The target is a PIN domain protein from Treponema primitia.

Target sequence: MEKVFIDSDIILDVLLYRDPFALPAAELFELGSNSNVQLFTTPVVLANVFYMLRKSFGNDKAKTKLYELRSIIHIVPINEKTVDSGLSSKFSDFEDSLQYFAAKENKITILVTRNTKDYPIKDMAVQTAEEYIKSRTDGTDG

Starting nanobody (VHH), numbered sequentially along the chain: QVQLQESGGGLVQAGGSLRLSCAASGSDTPPFSMGWYRQAPGKQREFVAISRLRGTNYAGSVKGRFTISRDNAKNTVYLQMNSLEPEDTAVYYCNVILFKFQYWGQGTQVTVSA

Folding the sequences together gives this model.
């Protein structure tokens, strides 16, 4: 079963209906919900998602949406090694470095994000949700 | 909590048509799938049709006669039932999946007279 790391933007695209990104991101979530893929993220991403959801829906609904999300996503840890790796890296965005190193430490080689240029790395497949969904249907007449 | 409201059932003569609707309320996220199951008296509930975010699937017994569609802006699914047969008589249940959670409507009766 393929392991896929998702960032804050992918989650918010679904939960806030951000066109034109919402549909392919929701299709990725559907694959996670029926166990066709395993979806992963970090506690840092969830904290950011909660902050944005609370602004849009208030505290109680934001918690409910996180409970729902958590039913289909797995969490990988961020520890001292993750932080030290990020601090030593040349990533321009420290938070992005945390996601990358958390994924790498957990042997996740596919990272789905809205802005693939934020992850200028070569040891993972960095794709948009649309690119990932299309790659799963490239062997079928569609 | 997701709540489902079915409508559109009733009595119709064989060869006729009905359109069922199911509106999902209580969620701000479009369901991953919305679909229909049915249960005839004395039988088990059986699959009829499902609409996913992209794509649809039908039971063999209704393919070509029934058409499922959905309106994501209203979180509503429709079942257009054409060329109805007495064997289509059943309670039709709306089914919605959001994340890993599954929700069922109370059902709407469809009766097809010969």
């Amino acid at each position: 079963m393929e392991k896929v790391f998702i960032d804050s933007d992918i989650i918010l695209d679904v939960l806030l209906y951000r066109d034109p990104f919402a549909l392919p991101a929701a299709e990725l979530f559907e694959l996670g919900s029926n166990s066709n893929v395993q979806l992963f993220t970090t506690p840092v991403v969830l904290a950011n998602v909660f902050y944005m959801l609370r602004k849009s829906f208030g505290n109680d609904k934001a918690k409910t949406k996180l409970y729902e999300l958590r039913s289909i996503i797995h969490i990988v840890p961020i520890n001292e090694k993750t932080v030290d790796s990020g601090l030593s890296s040349k990533f321009s965005d420290f938070e992005d470095s945390l996601q990358y190193f958390a994924a790498k430490e957990n042997k996740i080689t596919i990272l789905v994000t809205r802005n693939t240029k934020d992850y200028p790395i070569k040891d993972m497949a960095v794709q948009t949700a649309e690119e990932y969904i299309k790659s799963r249907t490239d062997g079928t007449d569609g | 909590q997701v709540q489902l409201q079915e409508s559109g059932g009733g009595l119709v003569q064989a060869g006729g048509s009905l359109r069922l609707s199911c509106a999902a309320s209580g969620s701000d996220t479009p369901p991953f799938s919305m679909g229909w199951y049915r249960q005839a008296p004395g039988k088990q509930r059986e699959f009829v049709a499902i609409s996913r975010l992209r794509g649809t699937n039908y039971a063999g017994s209704v393919k070509g006669r029934f058409t499922i569609s959905r309106d994501n802006a209203k979180n509503t699914v429709y079942l257009q039932m054409n060329s109805l047969e007495p064997e289509d008589t059943a309670v039709y249940y709306c089914n919605v999946i959001l994340f890993k959670f599954q929700y069922w409507g109370q059902g709407t009766q469809v009766t097809v007279s010969a």

All structures and outcomes here are computed, and none has been checked by experiment.

## Trial 1

The binder takes P30→I in CDR1, plus L98→K and Q102→H in CDR3. P30 rests on target Y17, L98 grazes target E68, and Q102 has no steady partner. The variant ranks about level with the start, which remains the best design so far. I30 keeps the Y17 contact and K98 forms a salt bridge with E68, but the set brings no net gain.

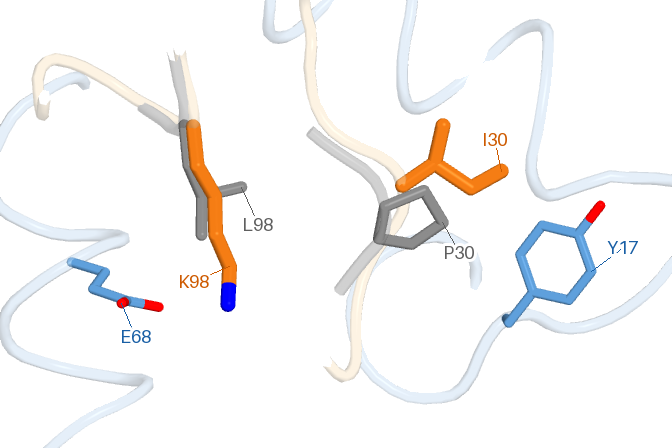
P30→I and L98→K beside target Y17 and E68, with old side chains gray, new ones orange and target residues blue. The close-ups each come from a single predicted structure, whose polar contacts are dashed; the description keeps to bonds found in a majority of the models.

## Trial 2

The substitutions are P30→T, L98→M and F101→L. Alongside the contacts of P30 and L98, the CDR3 ring of F101 lies against target E68 and S71. Computed binding goes down sharply, and no reliable pose emerges. Losing the flat aromatic face at 101 may matter, though the three changes cannot be separated.

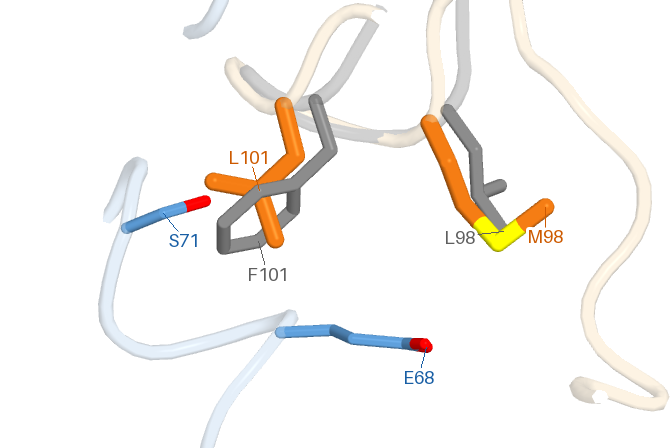
F101→L and L98→M near target E68 and S71.

## Trial 3

CDR3 receives F99→Y, K100→R and F101→L. F99 sits among target L15, F29, E68, L69 and I72, K100 lies along target S33, S71 and I72, and F101 covers E68 and S71. This variant ranks far lower and cannot be placed with confidence. A hydroxyl may be unwelcome in the largely hydrophobic site around 99, and F101→L is again a suspect.

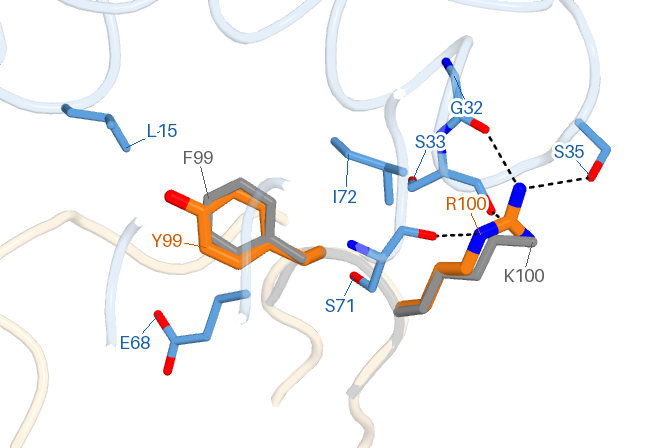
F99→Y and K100→R with target L15, S33, E68, S71 and I72.

## Trial 4

D28→Y and P30→V alter CDR1, and L53→R alters CDR2. D28 pairs with target K61 and touches F57, P30 meets target Y17, and L53 packs against target A26 and E27. The result is far inferior by the score, with no dependable model of the complex. Tyrosine cannot replace the salt bridge to K61, which is one possible cause.

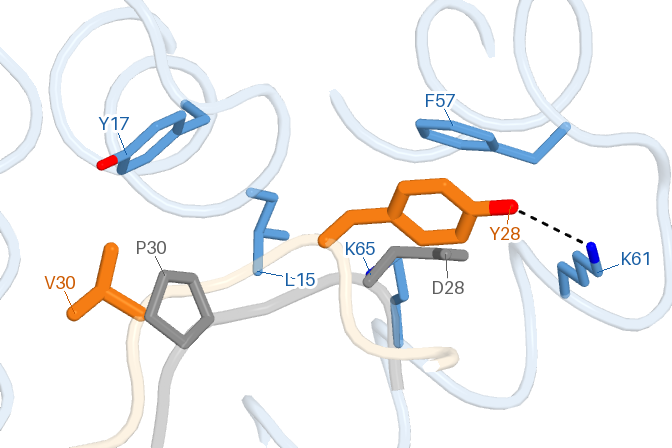
D28→Y and P30→V near target Y17, F57 and K61.

## Trial 5

This trial combines P30→S, L53→F and F99→W. The old residues contact target Y17, the A26/E27 pair and the hydrophobic site around F29, respectively. Computed binding is essentially unchanged, so the starting design stays.

S30 only brushes Y17, while F53 extends to target L23. W99 keeps the contacts of phenylalanine and adds hydrogen bonds involving target S33 and E68. Positions 53 and 99 appear to have room for larger aromatics, although gains there could be masking a loss at 30.

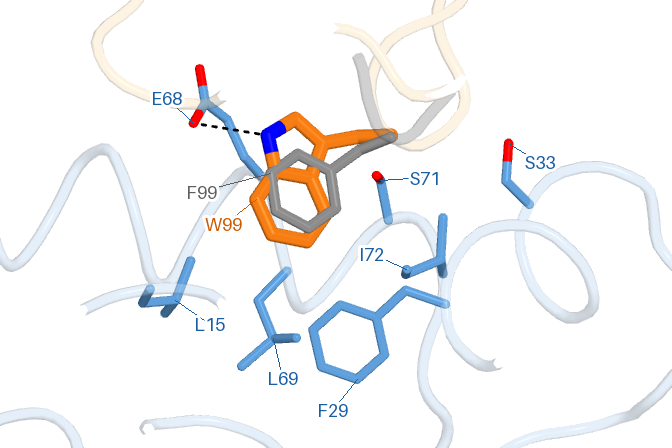
F99→W among target L15, F29, S33, E68, L69 and I72.

## Trial 6

The binder gets F32→V, L53→K and K100→Y. F32, in CDR1, nestles against target F29, E30, S33 and I72; L53 meets target A26 and E27; K100 runs along target S33, S71 and I72. The variant ranks much lower, and its pose is uncertain. Valine probably fills too little of the space that F32 occupies, but either other substitution could contribute.

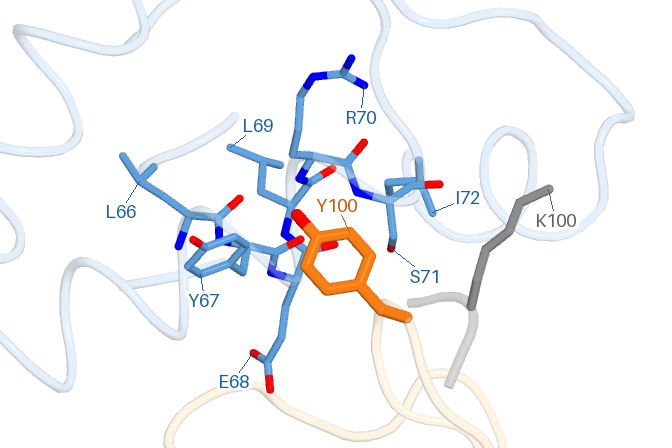
K100→Y, overlaid on the earlier design's pose, beside target residues L66 to I72.

## Trial 7

Next come D28→R, P30→E and L98→P, replacing residues that touch target K61 and F57, Y17, and (faintly) E68. Computed binding drops steeply, leaving no trustworthy pose. Arginine would put a positive charge near target K61 and K65, and proline could distort the base of CDR3. Both explanations are inferences from chemistry alone.

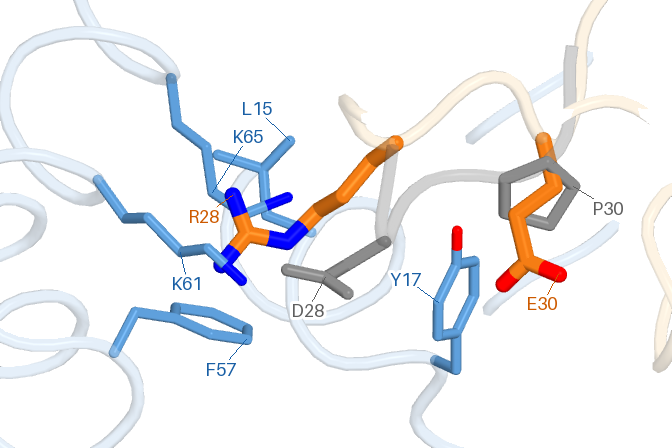
D28→R and P30→E, overlaid on the earlier design's pose, near target Y17, K61 and K65.

## Trial 8

Each CDR changes once: F32→E, R54→Y and F101→Y. F32 contacts the patch around target F29 and I72, R54 forms a salt bridge with target E27, and F101 lies on target E68 and S71. By the score the variant is far inferior, and no convincing complex is predicted. The likely costs are a carboxylate in a hydrophobic patch next to target E30 and the loss of the E27 charge pair.

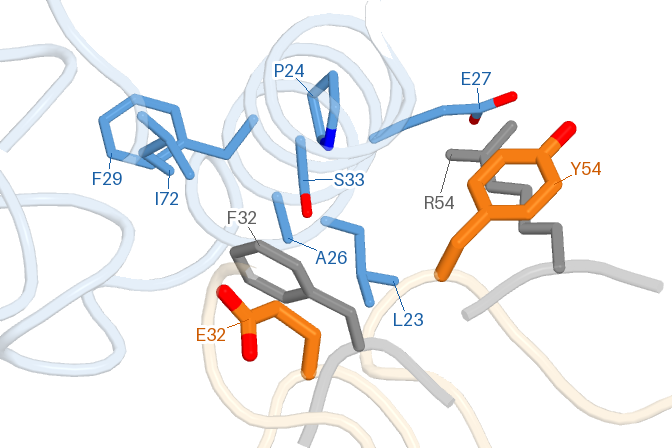
F32→E and R54→Y with target E27, F29, S33 and I72.

## Trial 9

The substitutions are T29→I, P30→I and L98→D. Binder T29 hydrogen-bonds to target K65, P30 rests on target Y17, and L98 just reaches target E68. The design ranks lower than the start.

I29 trades the hydrogen bond for packing against target L15, I30 still meets Y17, and D98 puts a negative charge close to E68. Trial 1 accepted I30 with lysine at 98, so repulsion is a plausible cause, though T29→I may share the cost.

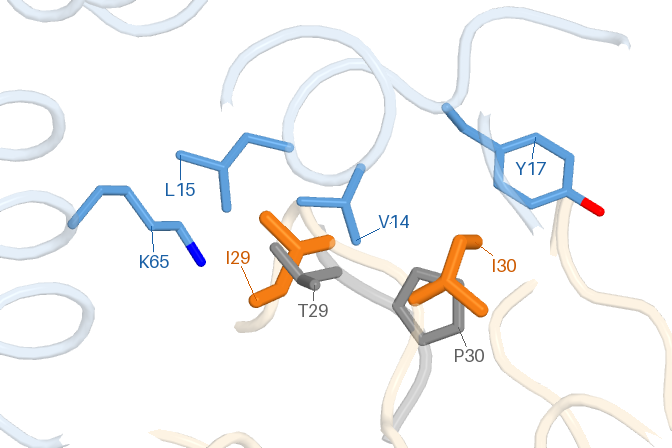
T29→I and P30→I near target V14, L15, Y17 and K65.

## Trial 10

P31→I joins I97→Q and L98→K. Neither P31 nor I97 contacts the target steadily, and L98 skims target E68. Computed binding goes up, and all three substitutions are carried forward in the new best design so far.

Q97 hydrogen-bonds to target N34, and K98 pairs with E68. I31 has no steady partner, but its neighbors shift: binder P30 gains target V14 and A26, and binder T29 gains target L15. The T29 bond to target K65 and the D28 contact with target F57 disappear. Removing a proline may let CDR1 settle differently. The K98 salt bridge also formed in trial 1 without a net gain, so it may not be enough alone.

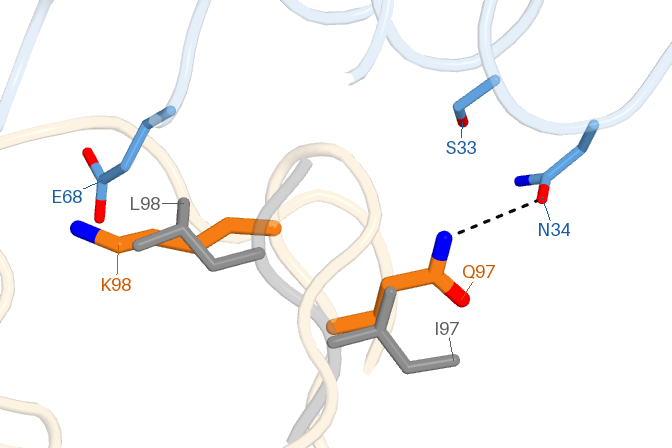
I97→Q and L98→K beside target S33, N34 and E68.

## Trial 11

The binder takes S33→N, L53→S and Y103→H. Binder S33 and Y103 lightly touch target E30 and E68, respectively, while L53 packs against target A26 and E27 and has a backbone hydrogen bond to E30. The variant is inferior by the score to the trial 10 design.

S53 adds a hydrogen bond to E30 but loses A26. N33 makes only glancing contacts, and H103 has no steady ones. Nonpolar bulk at 53 may be worth more than the extra polar bond.

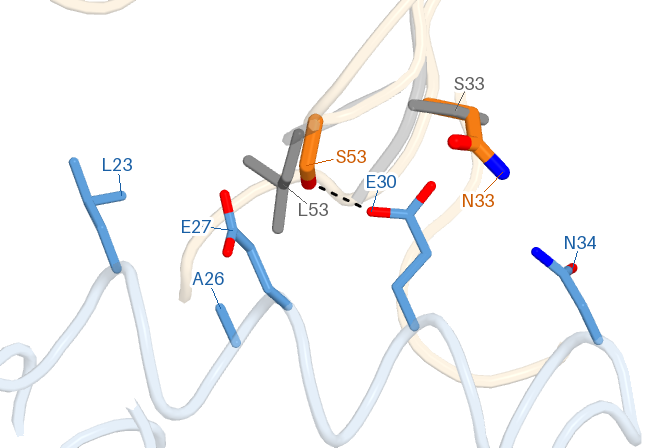
L53→S and S33→N near target A26, E27, E30 and N34.

## Trial 12

This trial makes P30→Y, Q97→Y and K100→R. P30 now touches target V14, Y17, A22 and A26, and Q97 bonds to target N34. K100 lies along target S33, S71 and I72, with hydrogen bonds to the first two. The variant ranks higher and becomes the best design so far, keeping all three substitutions.

Y30 spreads across target Y17, D19, A22, L23 and A26 and hydrogen-bonds to D19. R100 retains the packing and bonds to the target backbone at G32, S33 and S71, as well as to S35. Y97 has no steady contact, so the N34 bond appears dispensable. The broad ring at 30 and the multiple donors of arginine probably account for the gain, in unknown shares.

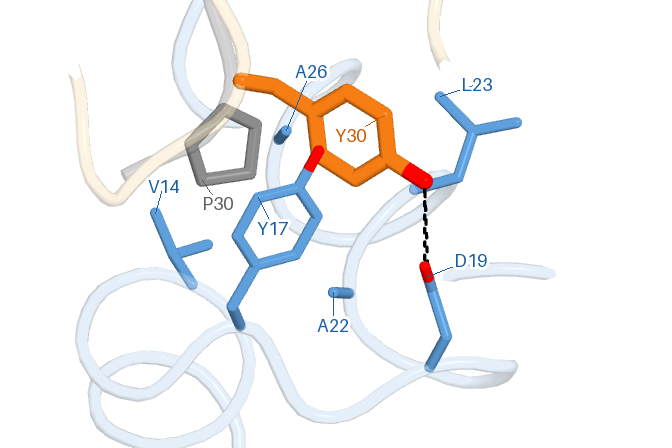
P30→Y among target V14, Y17, D19, A22, L23 and A26.

## Trial 13

The substitutions are Y30→I, K98→L and F101→V. Y30 covers the target patch from Y17 to A26, K98 pairs with target E68, and F101 lies on target E68 and S71. Computed binding falls far below that of the trial 12 design.

I30 reaches only Y17 and L23, and neither L98 nor V101 holds a steady contact. Losing the D19 bond, the salt bridge and aromatic packing together likely explains the size of the drop.

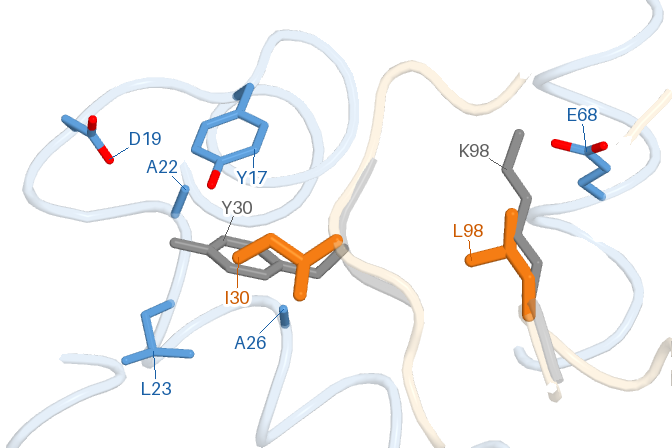
Y30→I and K98→L with target Y17, D19, L23 and E68.

## Trial 14

CDR1 receives D28→L, Y30→W and F32→H. D28 now bridges to both target K61 and K65, Y30 bonds to target D19, and F32 sits against target F29 and I72. The design ranks far lower, without a credible pose. It gives up an acid and a hydroxyl that both had partners and makes position 32 more polar; any of these could be responsible.

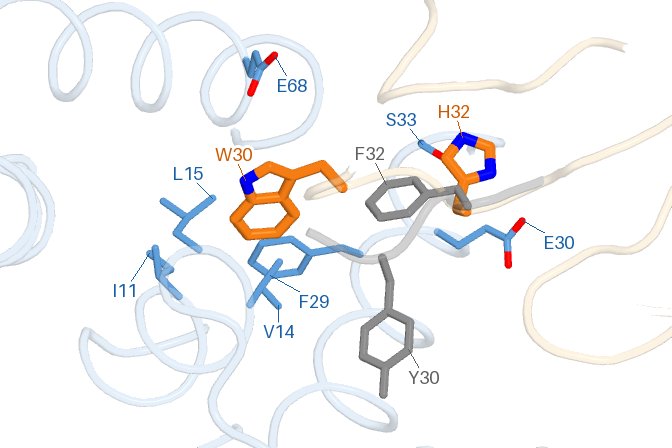
Y30→W and F32→H, overlaid on the earlier design's pose, near target V14, L15, F29, E30 and S33.

## Trial 15

F32→Y, L53→F and F99→S are tried together. F32 and F99 both contact target F29 and I72, while L53 lies on target A26, E27 and E30. The outcome is much inferior by the score, and the binder's placement is unresolved. Trial 5 tolerated F53, so suspicion falls more on the tiny serine at 99 or the added hydroxyl at 32.

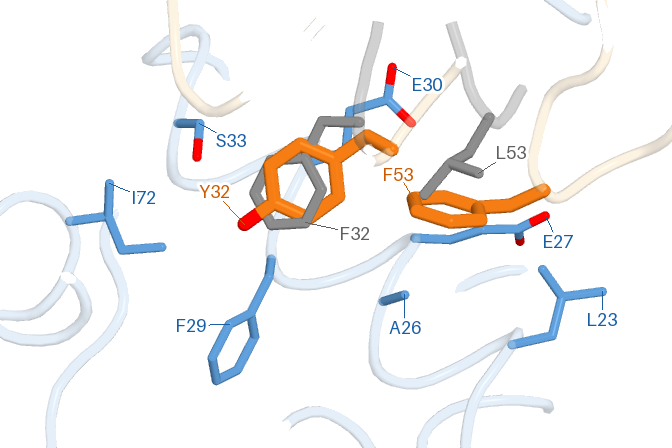
L53→F and F32→Y with target A26, E27, F29, E30 and I72.

## Trial 16

The binder takes F32→I, R52→Q and F99→L. The two phenylalanines share target F29 and I72, and R52, in CDR2, leans on target E30. Computed binding goes down by a wide margin, and no pose is well supported. Isoleucine and leucine remain hydrophobic, which suggests that ring size and shape matter here, though the lost charge at 52 may count too.

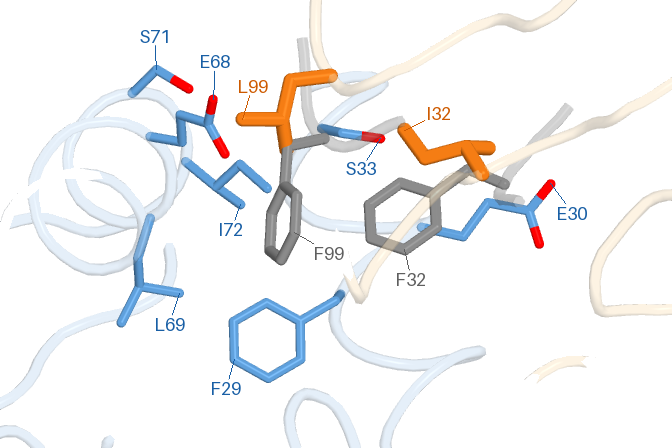
F99→L and F32→I near target F29, E30, E68, L69 and I72.

## Trial 17

The substitutions are T29→I, Y30→I and R100→K. T29 touches target L15, Y30 spans the patch around target D19, and R100 bonds to target G32, S33, S35 and S71. The variant ranks much lower than the best design so far.

I29 and I30 have no steady contacts, and binder I31 instead meets target V14, Y17 and A26. Binder F32 loses target F29 and E30, and D28 loses target K65. K100 keeps the packing but none of the hydrogen bonds. CDR1 appears to slip out of register while CDR3 loses its polar anchor.

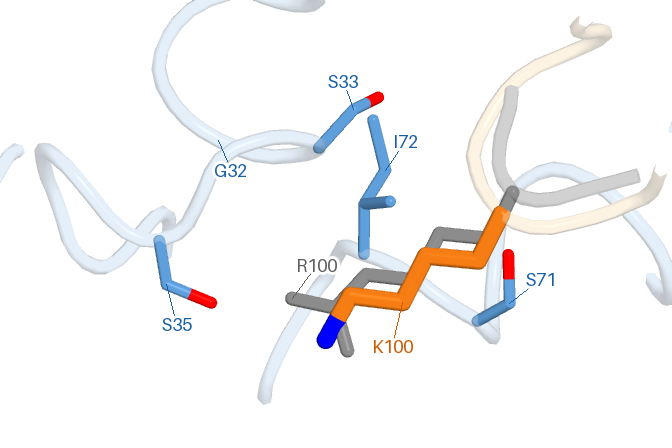
R100→K beside target G32, S33, S35, S71 and I72.

## What this target wants from a binder

The overall best is the trial 12 design, carrying P30→Y, P31→I, I97→Y, L98→K and K100→R. It ranks far higher than the start, and its predicted interface is moderately confident.

Final sequence: QVQLQESGGGLVQAGGSLRLSCAASGSDTYIFSMGWYRQAPGKQREFVAISRLRGTNYAGSVKGRFTISRDNAKNTVYLQMNSLEPEDTAVYYCNVYKFRFQYWGQGTQVTVSA

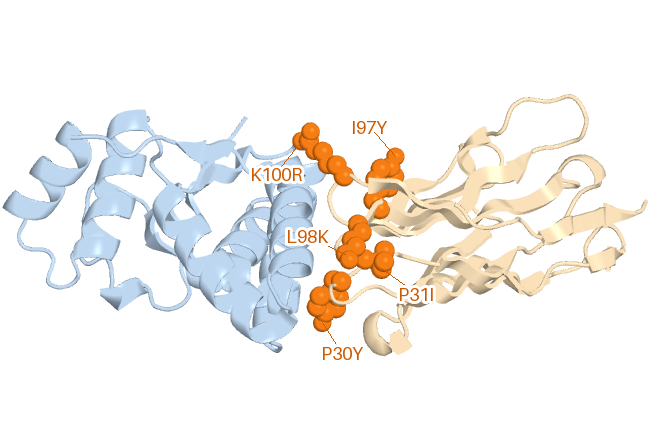
The final complex, with the target pale blue, the binder pale orange and side chains that differ from the start as orange spheres.

Every trial changes three residues, so preferences at single positions are inferences. The predictions favor an aromatic core: binder F32 and F99 against target F29 and I72, with F101 over target E68 and S71. Tryptophan is tolerated at 99, but every variant that replaces F32 or F101 ranks far lower.

Around that core, the predictions favor tyrosine at 30 for packing and a bond to target D19, arginine at 100 for the target backbone near S33 and S71, and a sizable nonpolar residue at 53 over target A26. Charges are best matched, with binder D28 facing target K61 and K65, K98 facing target E68, and R52 and R54 near target E30 and E27. Positions 31 and 97 make no steady contact in the final model, although 31 may shape CDR1.

The changes to avoid, by these predictions, are smaller or more polar side chains in the aromatic core, loss of the acid at 28, and a negative charge at 98.